# Substitutions in an antibody Fv against a Chlamydiota 4Fe-4S binding protein

The starting design was an antibody Fv with both its heavy chain (HC) and light chain (LC) set against a 4Fe-4S binding protein from a Chlamydiota bacterium. All structures and outcomes here were model predictions, not experimental results.

Target: MAEEPVKPISAAPAATPPKRAPKPKAFVDRGNCTGCEICIQFCPVEQCIIKVPEPSNWQLNGYVEVMENKCIGCRLCVRECPWDAISMILPGTKPQAATA

Starting design: VH: DVQLQQSGAELVRPGASVKLSCKASGYTSTFYVMHWVKQTPVHGLEWIGAIYYKVGKEAYSQKFKGKATKTADKSSSTAYMELRSLTSEDSAVYYCTIELLEEGYLEYWGQGTLVTVSS VL: DIVMTQSPKSMSMSVGERVTLSCKASENVNGILSWYQQKPEQSPKLLIYGASFRLTGVPDRFTGSGSATDFTLTLSSVQAEDLADYYCGQEPHKYDTFGAGTKLELK

Numbering is sequential along each chain, and residues without an HC or LC label are the target's.

HC Y52 lay against C74, L76 and R79, while LC D96 formed salt bridges with R75 and R79. LC I32 covered P24 and the stretch from M88 to L90, and HC E103 and HC E107 paired with R20.

## Candidate 1: HC Y52L and LC N30G+P92S

Given these substitutions, the variant was expected to fall short of the baseline, the starting design, in binding. Leucine at HC 52 lacked tyrosine's hydrogen bonds to R79 and the C74 backbone, and LC G30 lost those to S87 and M88. Either loss could have outweighed the bond that LC S92 added.

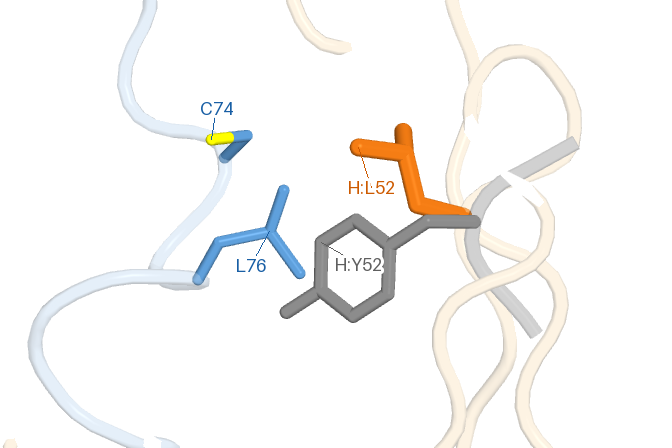
HC Y52L is shown beside C74 and L76, with the old side chain gray, the new one orange and target residues blue. These views use one predicted model apiece and draw its polar contacts as dashes; the text goes by what most predictions agree on, which may be fewer bonds.

## Candidate 2: HC Y52L+V55T and LC G31N

Predicted binding strength was far lower than for the baseline. HC L52 touched only L76, giving up C74 and R79. The other two positions had scarcely met the target, making the missing tyrosine the likeliest cause.

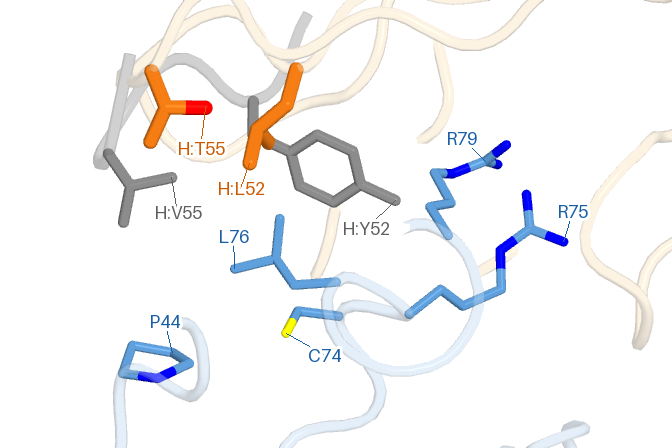
HC Y52L+V55T is shown with P44, C74, L76 and R79.

## Candidate 3: HC V55T+K57T+E102T and LC F53Y

Put simply, this set was predicted to stick about as before, and the baseline stayed. HC T57 kept L76 but lost F42 and the E80 salt bridge, and HC E103 let go of R20. LC Y53 added K19, perhaps compensating.

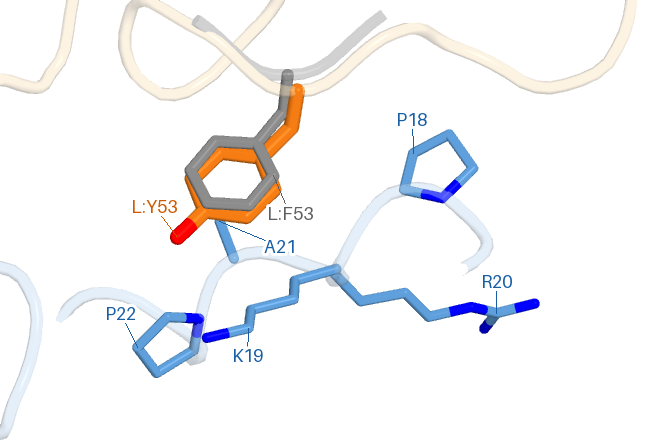
LC F53Y is shown along P18 to P22.

## Candidate 4: HC G104Y and LC L55W+P92S

Set against the baseline, this candidate outperformed it in predicted binding and replaced it. HC Y104 put a ring against K23 and P24, where glycine had offered almost nothing, and LC W55 leaned on R20. LC S92 retained the main-chain hydrogen bond with M88. The added aromatic surface plausibly helped, though no substitution was tested alone.

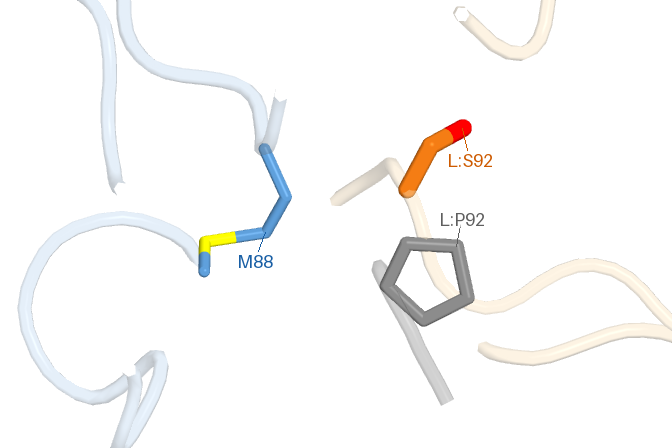
LC P92S is shown next to M88.

## Candidate 5: HC V55I+Y105M and LC I32Y

Introducing these substitutions gave looser modelled binding. HC I55 gained P44, but HC M105 lost P24, and LC Y32 no longer reached I89 or L90. Branched isoleucine may have fitted that hydrophobic stretch better than a flat ring.

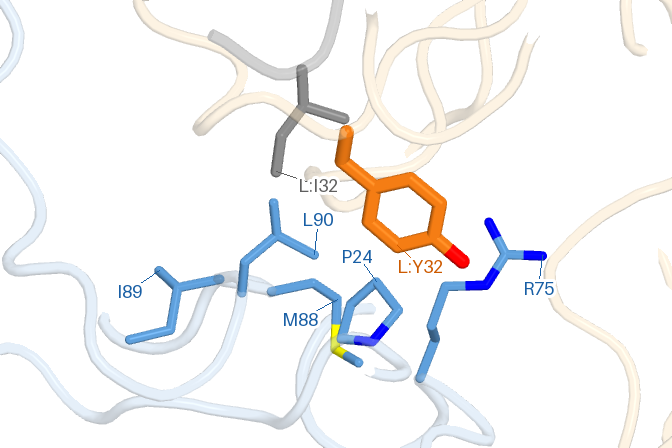
LC I32Y is shown among P24, M88, I89 and L90.

## Candidate 6: LC E27V+I32Y+H93F

This combination was likely detrimental to binding, according to the prediction. LC F93 picked up S87 and A98, and LC N30 gained hydrogen bonds, yet LC Y32 again lost I89 and L90. The repeat strengthened the case for isoleucine.

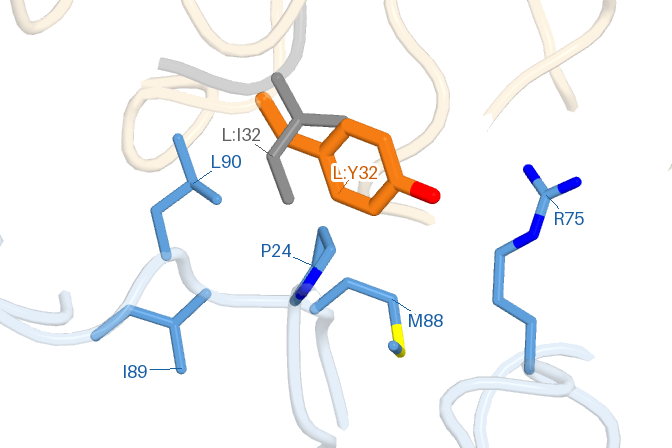
LC I32Y is shown with P24, R75 and M88 to L90.

## Candidate 7: HC E58I+E103P and LC G31Y+W55M

With these substitutions, the variant was expected to surpass the baseline in binding, and all four were carried forward. LC Y31 rested on L90 and T93, LC N30 moved its hydrogen bonds to those same residues, and HC Y105 gained R75. HC P103 surrendered the R20 salt bridge and LC M55 also left R20, suggesting that those contacts were worth less than the new ones.

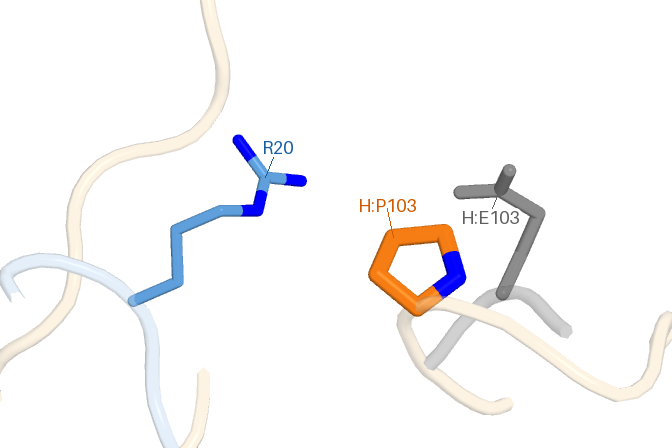
HC E103P is shown near R20.

## Candidate 8: HC Y52F and LC E91L+S92K

Computed binding strength was far below that of the new baseline. Without the hydroxyl, HC F52 lost both hydrogen bonds and touched only L76. LC K92 kept the main-chain bond to M88, but the pose moved and HC F31 left I72 and C74. The hydroxyl looked important, although the LC substitutions could have contributed.

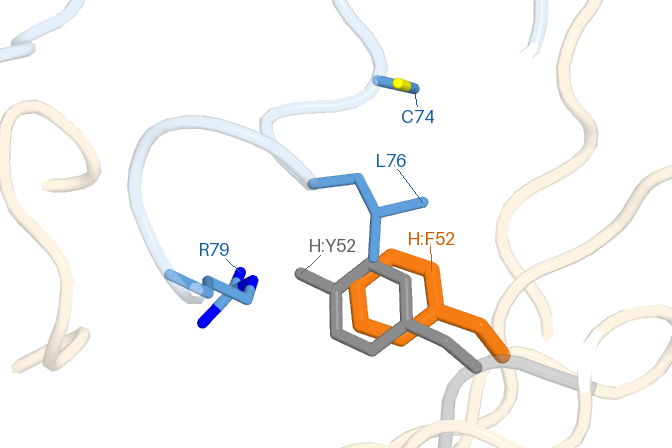
HC Y52F is shown with C74, L76 and R79.

## Candidate 9: HC E102W and LC N30L+Y31A+S92M

In short, this binder was predicted to stick much less tightly. HC W102 spread across A21 to P24, but LC L30 and LC M92 lost their predecessors' hydrogen bonds, LC A31 fell short of L90 and T93, and the Fv shifted. New nonpolar contact apparently could not replace that LC grip.

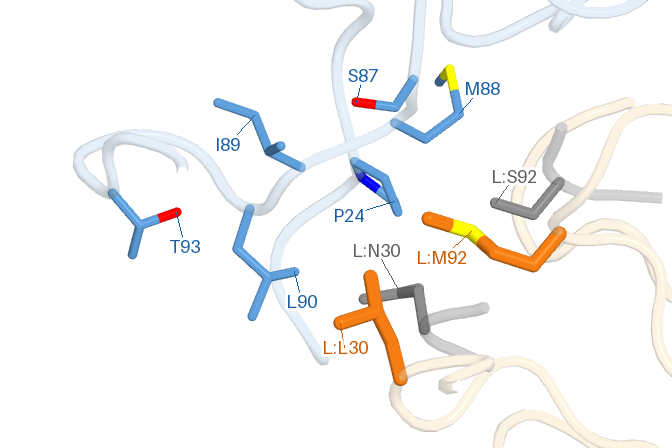
LC N30L+S92M is shown beside S87 to L90 and T93.

## Candidate 10: HC Y104N+Y105K and LC K94R+D96E

Against the baseline, this set underperformed in modelled binding. The LC substitutions conserved both charge and salt bridges. The two HC rings on P24 were gone, however, and although HC N104 bonded to R20, HC K105 brought a positive charge close to R75, where repulsion probably hurt.

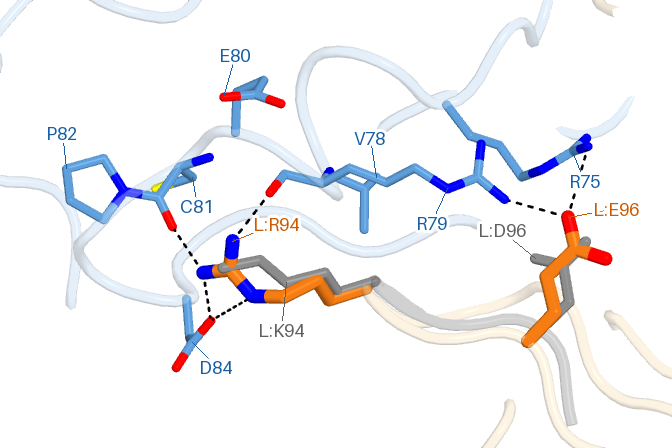
LC K94R+D96E is shown with R75, R79, C81 and D84.

## Candidate 11: HC L101V+Y105R and LC F53V+S92Y

Making these changes led to much looser predicted binding. HC V101 and HC R105 held no lasting contact, and LC V53 kept K19 but lost R20 and A21. Bulky LC Y92 reached P24 but lost the bond between its backbone and that of M88. With the pose also displaced, no single cause stood out.

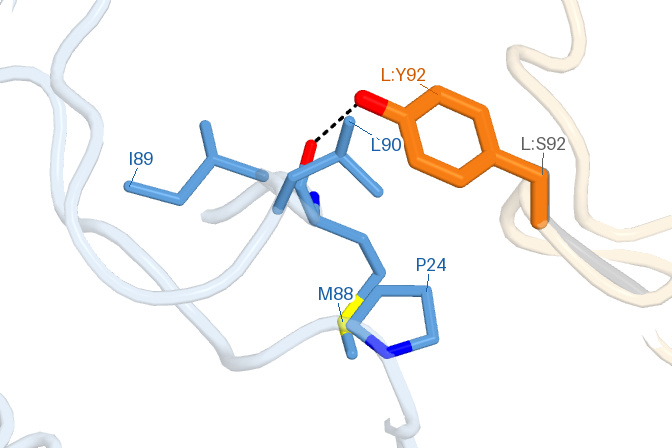
LC S92Y is shown among P24, M88, I89 and L90.

## Candidate 12: HC V55Y+E99D and LC V29Y

These substitutions were predicted to be detrimental to binding. HC Y55 traded L76 for P44, HC D99 kept the R75 salt bridge, and LC Y29 found no partner. Accommodating two larger side chains may have caused the accompanying change of pose, in which HC L101 and LC N30 lost hydrogen bonds.

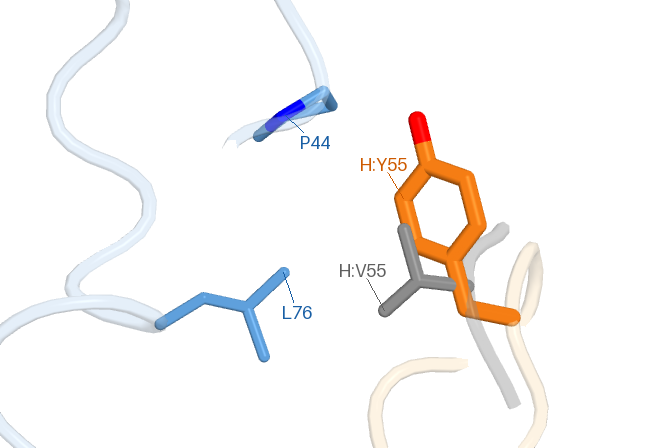
HC V55Y is shown with P44 and L76.

## Candidate 13: HC A59P+P103I+Y105G and LC D96G

Given this set, binding was expected to fall far short of the baseline. LC G96 erased the salt bridges to R75 and R79, HC G105 lost P24, G73 and R75, and the Fv settled differently. Depriving the two arginines of these partners was the most plausible explanation.

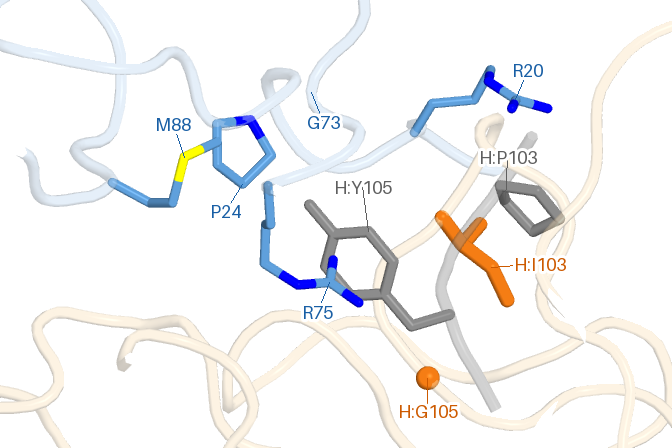
HC P103I+Y105G is shown near R20, P24, G73 and R75.

## Candidate 14: HC K54A+L106E and LC F53Y+E91S

Modelled binding strength seemed level with the baseline, which was retained. LC Y53 added P22, and LC S91 and HC H35 hydrogen-bonded to R75. HC Y105 came away from P24 and R75, so gains and losses may have cancelled.

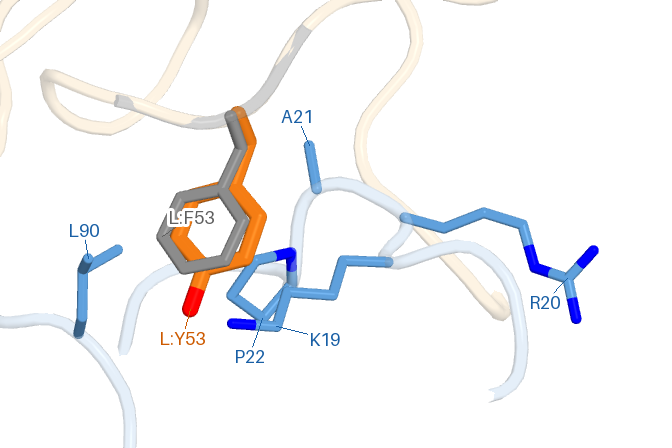
LC F53Y is shown beside K19 to P22 and L90.

## Candidate 15: HC Y104G and LC Y31G+S92P

Simply put, restoring these starting residues was predicted to loosen the binder's hold. The glycines gave up ring contacts with P24, L90 and T93, and LC P92 kept only one of serine's two hydrogen bonds to M88. That supported the three replaced residues as a group.

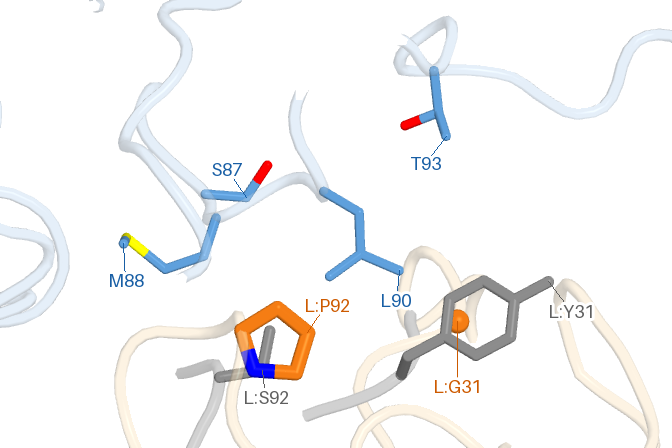
LC Y31G+S92P is shown with S87, M88, L90 and T93.

## The final design and what the predictions favored

Candidate 7 was the best overall, with predicted binding far better than at the start. It carried HC E58I+E103P+G104Y and LC G31Y+L55M+P92S.

Final design: VH: DVQLQQSGAELVRPGASVKLSCKASGYTSTFYVMHWVKQTPVHGLEWIGAIYYKVGKIAYSQKFKGKATKTADKSSSTAYMELRSLTSEDSAVYYCTIELLEPYYLEYWGQGTLVTVSS VL: DIVMTQSPKSMSMSVGERVTLSCKASENVNYILSWYQQKPEQSPKLLIYGASFRMTGVPDRFTGSGSATDFTLTLSSVQAEDLADYYCGQESHKYDTFGAGTKLELK

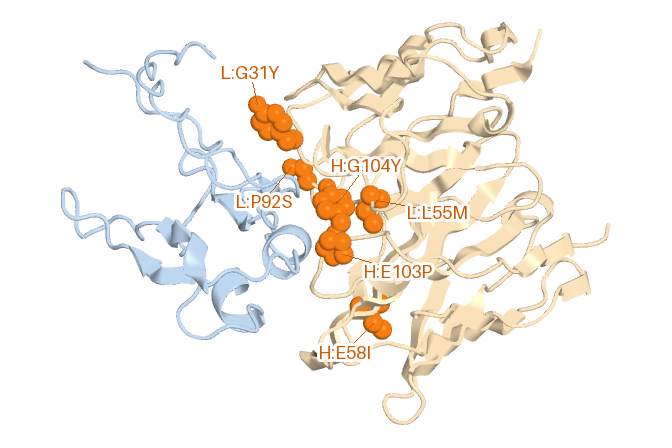
The final complex is shown with the target pale blue, the binder pale orange and side chains differing from the start as orange spheres.

The predictions favored tyrosine at HC 52 for hydrogen bonds to C74 and R79, acidic side chains at LC 96 for both R75 and R79 and at HC 99 for R75, and a basic one at LC 94 for D84. Around that core, they preferred tyrosines at HC 104 and HC 105 over P24. Along M88 to T93, they favored LC Y31 and LC I32 for packing, with LC N30 and LC S92 for hydrogen bonds.

Since substitutions always came in groups, each preference remained an inference. On that footing, the things to avoid were replacing HC Y52, placing positive charge at HC 105 beside R75, removing the acid at LC 96, putting a ring at LC 32, and crowding LC 92 with a large side chain.